The target is a carrier domain-containing protein from the Terrabacteria group: MNAVRETVALVLGLDVSDVSASTSPETAPAWDSVRFVELVFALEDRLGFQFTFDEIARMCSVADIERALEIRSKEEPTAT

The starting binder is an antibody Fv: VH: EVQLQESGTELVKPGASVKISCKASGYTSTDYDMHWVKQRPEQGLEWIGYIDMDIGTTKYNEKFKVKATLTADQSSSTAYMQLNSLTSEDSAVYFCKRQRYTQNGEEYWGQGTTLTVSS VL: DIELTQSPSSLSASLGGKVTITCKASQDVNNLFGWYQHKPGKGPRLLIHYTNELLPGIPSRFRGSGSGRDYSFSISNLEGGDIATYYCLQVLSGITFGGGTKLEIK

In silico complex, binder last:
């Protein structure tokens, strides 16, 4: 599963192999406010849903984005 | 219905510690993070941090990283916030808040815990 | 950290009227900006995110606008149920709230 990291690489103009869980505005200078908004939209388009405000608010690194998706996946009901 | 019940009002002396609780009911507590917010009348709202109620990981606003410690007890569906080395700047109302909101934007908040730090 | 300067701190207006609240950020927040409503005795409610996008179920008489550092929020056709404190909020870098605006309807 590399959808998050592929999208980050595309939006930031990085090689996907240079994207890790620690990738953040502190480690990737291209990750400014404009690119973060573009990243959110690109993720929403690729994933087919809209993040809630409190999900967006905690997206400060690739790790944070990946964790937000993990939490969201827990909300789907499990069949008997 | 979703309810968050906080511990009661606290009056404490400077230098002490306090532990505020937030008991969740009406939903599966491990499905959602618990956030904590500080409210002072003249300073408005400040986000303190959150705890993942399932796995126990935490994230803090840097301003509160030393001041606050967030923990959780899954068996009682209760989140805790400990505030250390209390000063008058810590006098505030403290809310717990569940992650995610209703389709119309309503969030789930505790009733608030009023902390007064007096000399 | 990003600071939000919200004005005014309080407003008084008539039923059916319109009010406008402004919020200025200490740096560009590039539309990752929203507006909360907090009524006494109830939990806060997010009304607007992405500057001008209403959350589901929020009436169109609530409106947001702005860009960069400068954001506005208005309520038209004021109703008694609009009595609340309103907070601006940015989510670009952590969470920062404005100081709040207490709205009274006379």
């Amino acid at each position: 599963m590399n959808a998050v990291r592929e999208t980050v690489a595309l939006v930031l103009g990085l090689d996907v192999s240079d994207v890790s869980a620690s990738t953040s505005p502190e480690t990737a200078p291209a990750w400014d406010s404009v690119r973060f908004v573009e990243l959110v939209f690109a993720l929403e388009d690729r994933l087919g849903f809209q993040f809630t405000f409190d999900e967006i608010a905690r997206m400060c690194s690739v790790a944070d984005i990946e964790r937000a998706l993990e939490i969201r996946s827990k909300e789907e009901p499990t069949a008997t | 219905e979703v309810q968050l019940q906080e511990s009661g009002t606290e009056l404490v002396k400077p230098g002490a510690s306090v532990k505020i609780s937030c008991k969740a009911s009406g939903y599966t507590s491990t499905d959602y993070d618990m956030h904590w917010v500080k409210q002072r009348p003249e300073q408005g709202l400040e986000w303190i941090g959150y705890i993942d109620m399932d796995i126990g990981t935490t994230k803090y606003n840097e301003k509160f990283k030393v001041k606050a410690t967030l923990t959780a007890d899954q068996s009682s569906s209760t989140a805790y916030m400990q505030l250390n080395s209390l000063t008058s700047e810590d006098s505030a109302v403290y809310f717990c808040k569940r992650q995610r909101y209703t389709q119309n934007g309503e969030e789930y908040w505790g009733q608030g815990t009023t902390l007064t730090v007096s000399s | 950290d990003i600071e939000l300067t919200q004005s005014p701190s309080s407003l008084s207006a008539s039923l059916g009227g319109k009010v406008t609240i402004t919020c200025k950020a200490s740096q560009d927040v590039n539309n990752l900006f929203g507006w909360y409503q907090h009524k006494p005795g109830k939990g806060p409610r997010l009304l607007i995110h992405y500057t001008n996008e209403l959350l589901p179920g929020i009436p169109s008489r609530f409106r947001g606008s702005g860009s960069g550092r400068d954001y506005s929020f208005s309520i038209s056709n004021l109703e008694g149920g609009d009595i609340a404190t309103y907070y601006c909020l940015q989510v670009l870098s952590g969470i920062t709230f404005g100081g709040g605006t207490k709205l009274e309807i006379k």

H: and L: mark its heavy and light chains, each numbered sequentially, and unprefixed residues belong to the target. The structures and binding outcomes here all come from computation, and none has been measured.

The site is mostly helical. The light chain covers a hydrophobic patch around Val37, Phe41, Phe53 and Ile56, while the heavy chain faces the charged Asp54, Arg58, Arg67 and Glu75. Each variant is compared with the parent sequence, the best design so far.

What happens with L:Asn52 to Gly and L:Glu53 to Asn in CDR-L2, plus L:Ser93 to Glu in CDR-L3?

Prediction: The variant ranks lower. L:Glu53 hydrogen-bonds to Gln50, which the shorter Asn hardly reaches. The other positions make no lasting contact before or after.

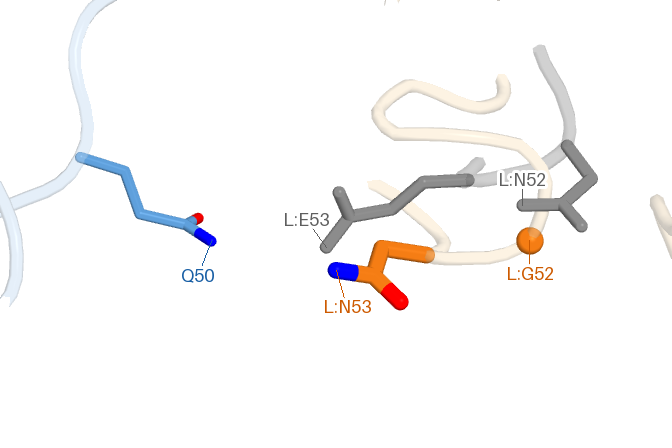
L:Glu53 to Asn and L:Asn52 to Gly near Gln50, with old side chains gray, new ones orange and target residues blue. Here and below, any dashes link polar atoms that lie close in one sampled model; the description keeps to bonds found in a majority of the models.

What if L:Glu53 to Asn comes instead with L:Phe33 to Leu in CDR-L1?

Prediction: Predicted binding is reduced. Either residue at L:33 only grazes Phe53. The Gln50 hydrogen bond disappears again, suggesting a shared cause.

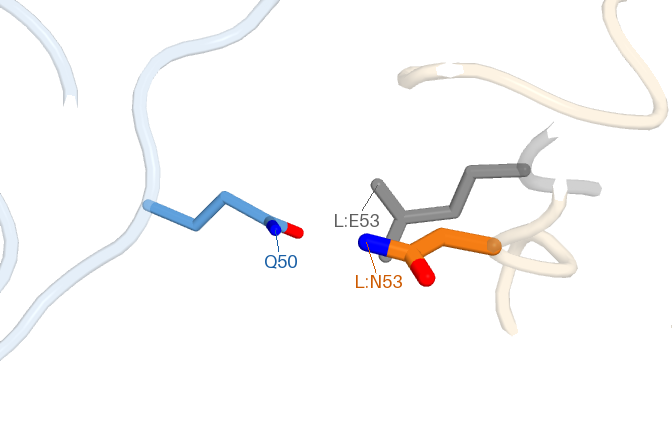
L:Glu53 to Asn beside Gln50.

How about H:Thr30 to Ile and H:Tyr32 to Arg in CDR-H1, with H:Asp52 to Asn in CDR-H2?

Prediction: This ranks far lower, and no reliable complex emerges. In the parent, H:Tyr32 rests against Glu75 and H:Asp52 forms a salt bridge with Arg67, so losing either could matter.

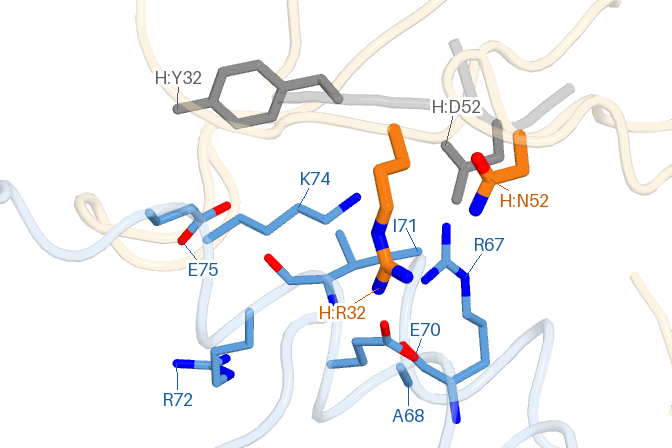
H:Tyr32 to Arg and H:Asp52 to Asn, overlaid on the parent's pose near Arg67 and Glu75.

What do H:Ile55 to Glu in CDR-H2 and L:Glu53 to Arg do?

Prediction: They are predicted to weaken binding. H:55 stops packing against Arg67, and L:53 trades its Gln50 hydrogen bond for contact with Phe41. The salt bridge from H:Asp54 to Lys74 also goes.

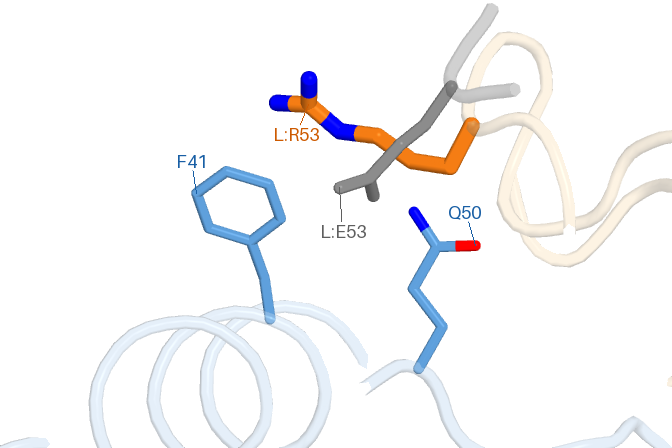
L:Glu53 to Arg near Phe41 and Gln50, with the parent overlaid on the new pose.

What follows from H:Tyr50 to Val and H:Asp54 to Leu in CDR-H2, with H:Arg100 to Thr in CDR-H3?

Prediction: The variant is predicted to bind much more tightly and becomes the parent sequence. H:Thr100 gives up a salt bridge with Glu75, but removes a positive charge near Arg72 and adds a hydrogen bond to the target's Asp54. H:Leu54 exchanges the Lys74 salt bridge for packing against Arg67, while H:Val50 largely lets go of Arg58. No single mutation can take the credit.

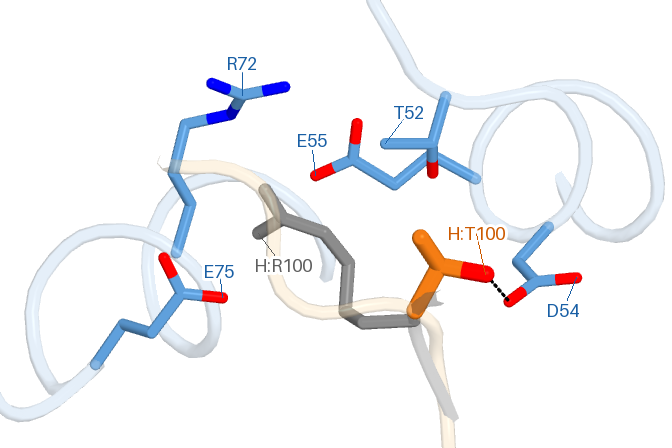
H:Arg100 to Thr among Thr52, Asp54, Arg72 and Glu75.

What about H:Tyr32 to Leu and H:Asp33 to Tyr in CDR-H1, with L:Val91 to Phe in CDR-L3?

Prediction: Predicted binding is sharply reduced. H:Tyr33 touches Arg58 and Ile71 but cannot replace the Asp's salt bridge with Arg58, a plausible cost. H:Leu32 loses Glu75, while L:Phe91 keeps Val's partners, Phe53 and Ile56.

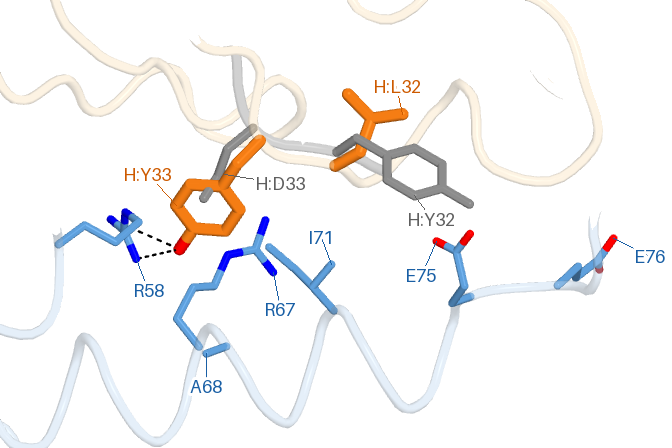
H:Asp33 to Tyr and H:Tyr32 to Leu near Arg58, Ile71 and Glu75.

How do H:His35 to Arg in CDR-H1, L:Phe33 to Val and the framework mutation L:His49 to Gln fare?

Prediction: They rank far lower. H:35 switches from packing against the target's Asp54 to bonding with its backbone, and H:Tyr101 loses contacts with Glu75 and Glu76. The light-chain positions meet Phe53 much as before, so the long Arg may be unsettling its neighbours.

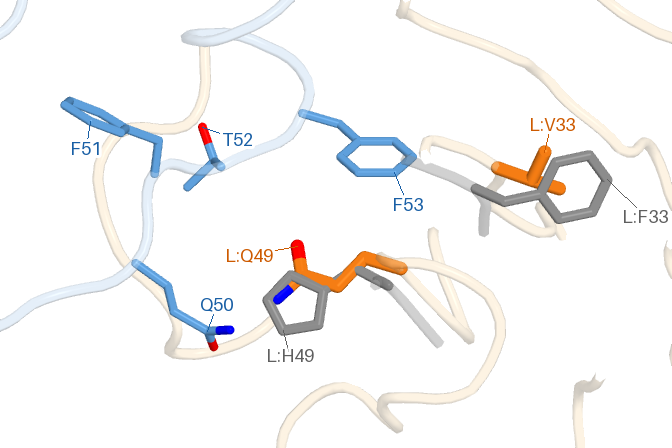
L:His49 to Gln and L:Phe33 to Val around Phe53.

What if the light chain takes L:Phe33 to Leu, L:Tyr50 to Arg and L:Leu92 to Tyr, one in each CDR?

Prediction: The variant is predicted to bind much worse. L:Arg50 gains a salt bridge with Glu44 but loses the ring's packing against Phe41 and Phe53, probably a poor exchange. L:92 shifts from Ser33 to Val37.

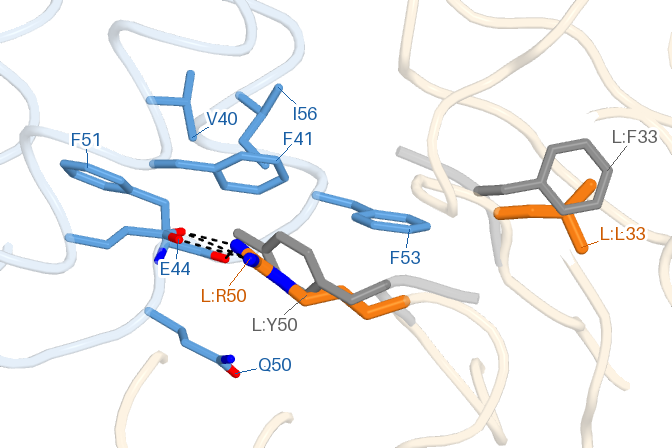
L:Tyr50 to Arg and L:Phe33 to Leu near Phe41, Glu44 and Phe53.

What comes of H:Asp31 to Tyr in CDR-H1 with H:Val50 to Tyr?

Prediction: Predicted binding is improved, and both mutations are carried forward. H:Asp31 sits near the like-charged Glu76, whereas Tyr lies against Ile71 and Lys74. H:Tyr50 restores packing with Arg58. Less repulsion and more buried surface may both contribute.

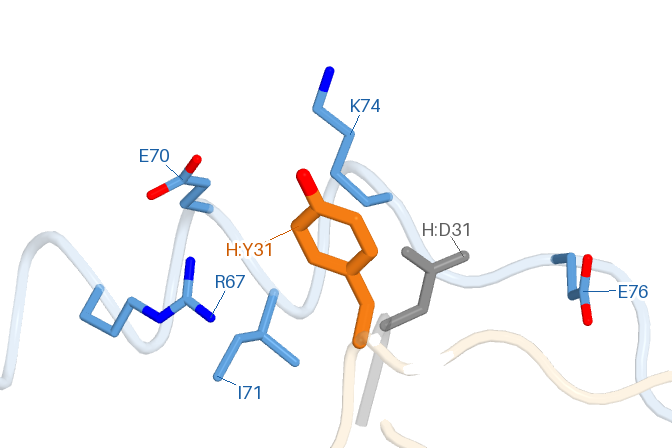
H:Asp31 to Tyr near Ile71, Lys74 and Glu76.

How about H:Gln99 to Leu in CDR-H3, with L:His49 to Gln and L:Leu92 to Arg?

Prediction: This is predicted to bind more weakly. Leu's side chain cannot make the hydrogen bonds from H:Gln99 to Thr52 and the Asp54 backbone. L:Gln49 keeps Phe53, and new bonds from L:Arg92 to Ser33 apparently do not compensate.

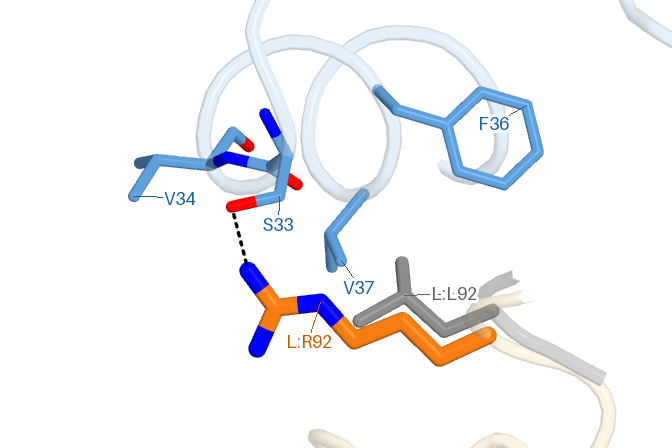
L:Leu92 to Arg near Ser33, Phe36 and Val37.

What do H:Tyr101 to Asp in CDR-H3, L:Tyr50 to Phe and L:Glu53 to Gln do together?

Prediction: They are predicted to weaken binding greatly. H:101 abandons its packing against Glu55, Ile71, Arg72 and Glu75 and puts a negative charge near Glu76. L:Phe50, lacking the hydroxyl, loses hydrogen bonds to Glu44 and the Phe51 backbone. L:Gln53 still bonds to Gln50, making it the least likely cause.

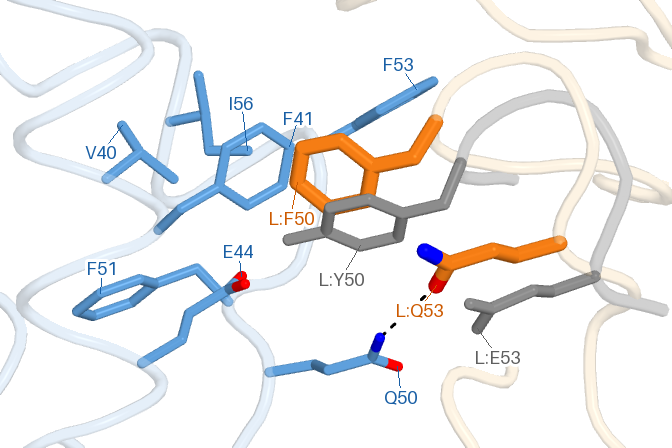
L:Tyr50 to Phe and L:Glu53 to Gln near Phe41, Glu44 and Gln50.

What happens with H:Tyr27 to Ile, H:Asp52 to Lys and H:Lys97 to Asn, one in each heavy-chain CDR?

Prediction: The variant ranks far lower and cannot be placed on the target with confidence. In the parent, H:Tyr27 touches Glu76, H:Asp52 pairs with Arg58 and Arg67, and H:Lys97 pairs with Asp54. Lys at H:52 would probably repel both arginines.

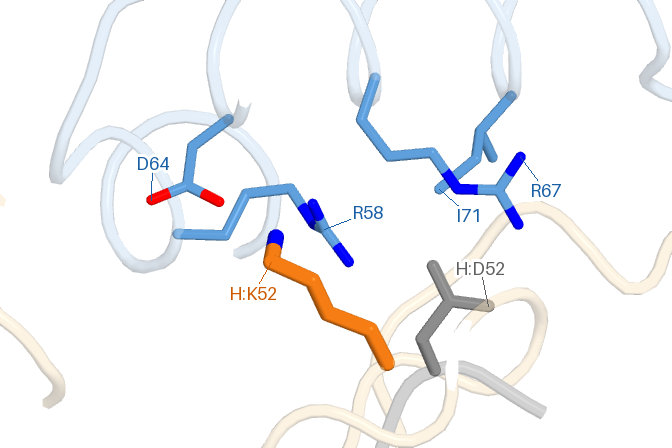
H:Asp52 to Lys, overlaid on the parent's pose near Arg58 and Arg67.

And H:Ser29 to Pro in CDR-H1, with H:Leu54 to Phe and H:Thr100 to Asn?

Prediction: Predicted binding is reduced. The replaced residues only brush the target, and Pro even adds contact with Glu75. The cost may be indirect, since H:Tyr101 and H:Thr102 lose hydrogen bonds to Glu75.

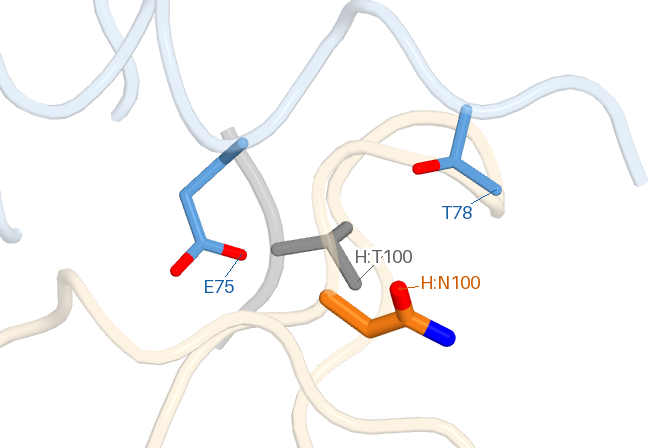
H:Thr100 to Asn near Glu75 and Thr78.

How does H:Thr28 to Val in CDR-H1 fare alongside H:Tyr101 to His?

Prediction: Predicted binding is essentially unchanged, and the parent sequence stays. His preserves much of Tyr's packing and hydrogen-bonds to Glu55 and Glu75, suggesting that another polar ring can serve here. H:28 has little contact to lose.

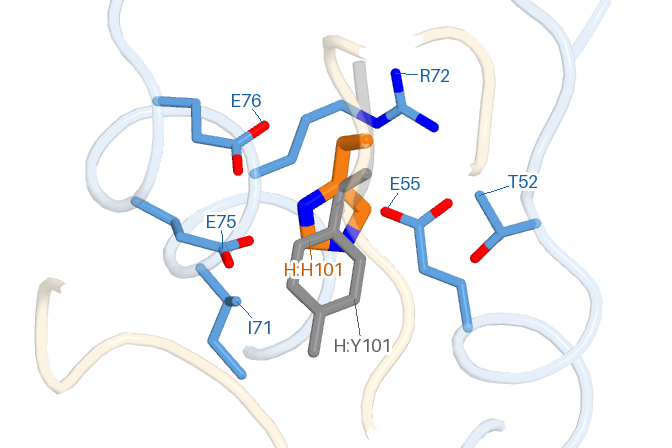
H:Tyr101 to His among Glu55, Ile71, Arg72 and Glu75.

What about H:Tyr108 to Glu in CDR-H3, with L:Leu89 to Pro and L:Ile95 to Leu in CDR-L3?

Prediction: The variant is predicted to bind far more weakly. H:108 loses Thr78 and L:95 loses Ala57. L:Pro89 still meets Phe53, although proline may distort the loop.

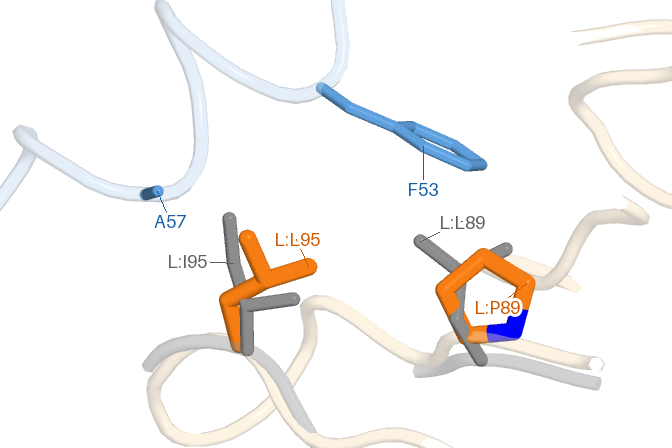
L:Leu89 to Pro and L:Ile95 to Leu near Phe53 and Ala57.

What follows from H:Tyr50 to Phe, H:Thr100 to Arg and L:Ser93 to Glu?

Prediction: This ranks higher and becomes the parent sequence. Where Thr scarcely touches the target, H:Arg100 forms salt bridges with Glu75 and Glu76, the likeliest gain. H:Phe50 keeps the Arg58 packing, and L:Glu93 only skims Ser33. Unlike the starting Arg100 of the heavy chain, this one shows no close approach to Arg72, so its value seems to depend on its surroundings.

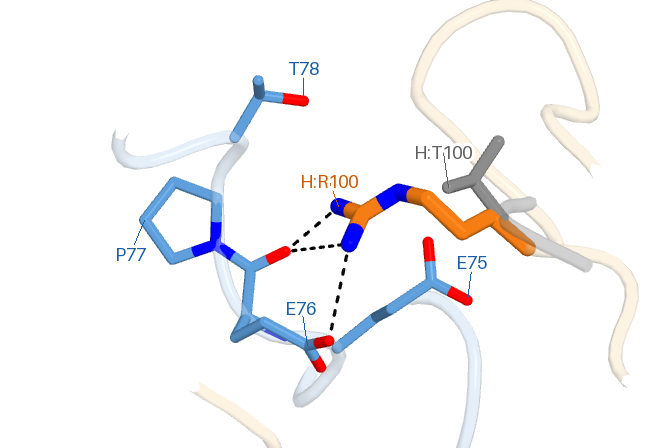
H:Thr100 to Arg near Glu75 and Glu76.

What do H:Tyr31 to Asn, L:Phe33 to Tyr and L:Leu89 to Asn bring?

Prediction: Predicted binding is greatly reduced. The small H:Asn31 cannot match Tyr's coverage of Arg67, Glu70, Ile71 and Lys74, and H:Arg100 loses its Glu75 salt bridge. L:Asn89 sets a polar group against Phe53, possibly another cost, while L:33 remains marginal.

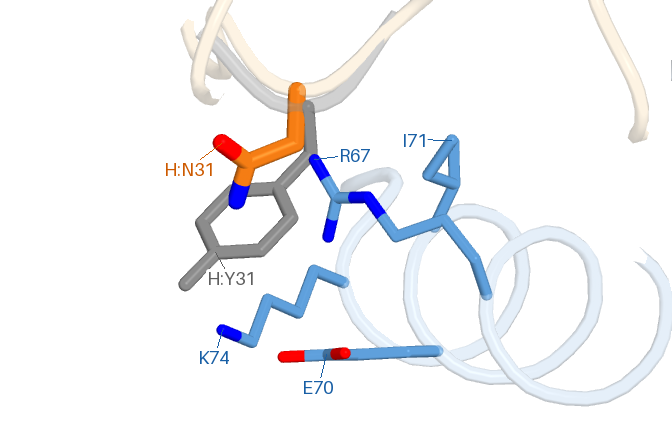
H:Tyr31 to Asn near Arg67, Glu70, Ile71 and Lys74.

How about H:Arg100 to Thr, L:Tyr50 to Asn and L:Leu92 to Met?

Prediction: The variant is predicted to bind worse. The salt bridges from H:100 vanish, as do the packing and hydrogen bonds of L:Tyr50. L:Met92 adds contact with Val37, apparently too little to offset them.

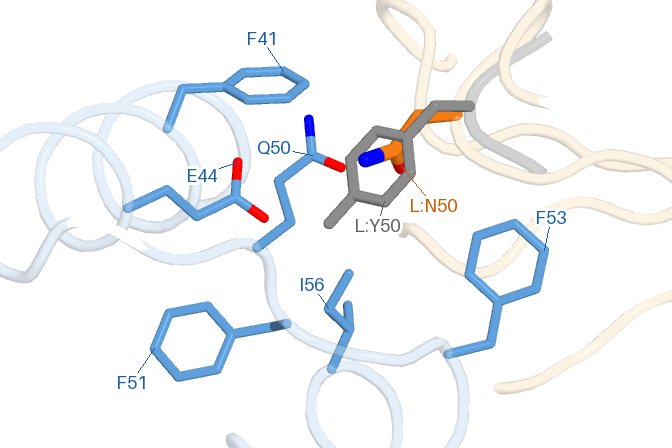
L:Tyr50 to Asn near Phe41, Glu44, Gln50 and Phe53.

The best design overall is: VH: EVQLQESGTELVKPGASVKISCKASGYTSTYYDMHWVKQRPEQGLEWIGFIDMLIGTTKYNEKFKVKATLTADQSSSTAYMQLNSLTSEDSAVYFCKRQRYTQNGEEYWGQGTTLTVSS VL: DIELTQSPSSLSASLGGKVTITCKASQDVNNLFGWYQHKPGKGPRLLIHYTNELLPGIPSRFRGSGSGRDYSFSISNLEGGDIATYYCLQVLEGITFGGGTKLEIK

It differs from the start by H:Asp31 to Tyr, H:Tyr50 to Phe, H:Asp54 to Leu and L:Ser93 to Glu. It ranks far above the start, and its interface is predicted with confidence.

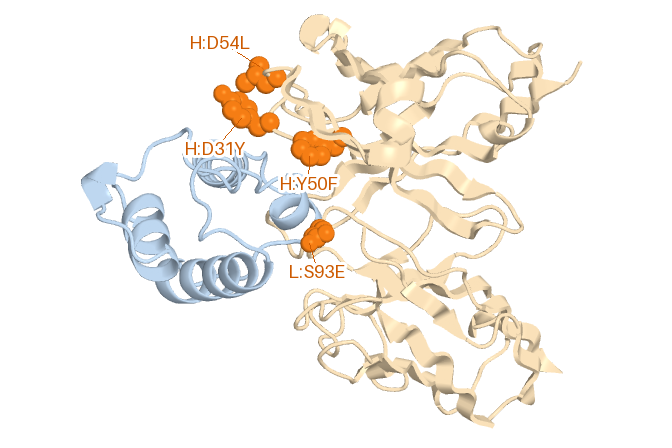
The final complex, with the target pale blue, the binder pale orange and side chains that differ from the start as orange spheres.

What, then, does this target want? Because the mutations come in groups, lessons about single positions are inferences. On the heavy chain, the predictions favor complementary charges: H:Asp33 and H:Asp52 facing the Arg58 and Arg67 patch, H:Lys97 facing Asp54 and, in the final setting, H:Arg100 facing Glu75 and Glu76. They also favor rings at H:31, H:50 and H:101, and a hydrogen-bonding Gln at H:99.

On the light chain, they favor Tyr at L:50, offering both ring and hydroxyl, a side chain at L:53 that can bond to Gln50, and hydrophobic residues at L:89, L:91 and L:95 over Phe53, Ile56 and Ala57. They disfavor neutralizing or reversing the paired charges at H:33, H:52 and H:97, placing acids near Glu76, and swapping well-packed tyrosines for small polar residues.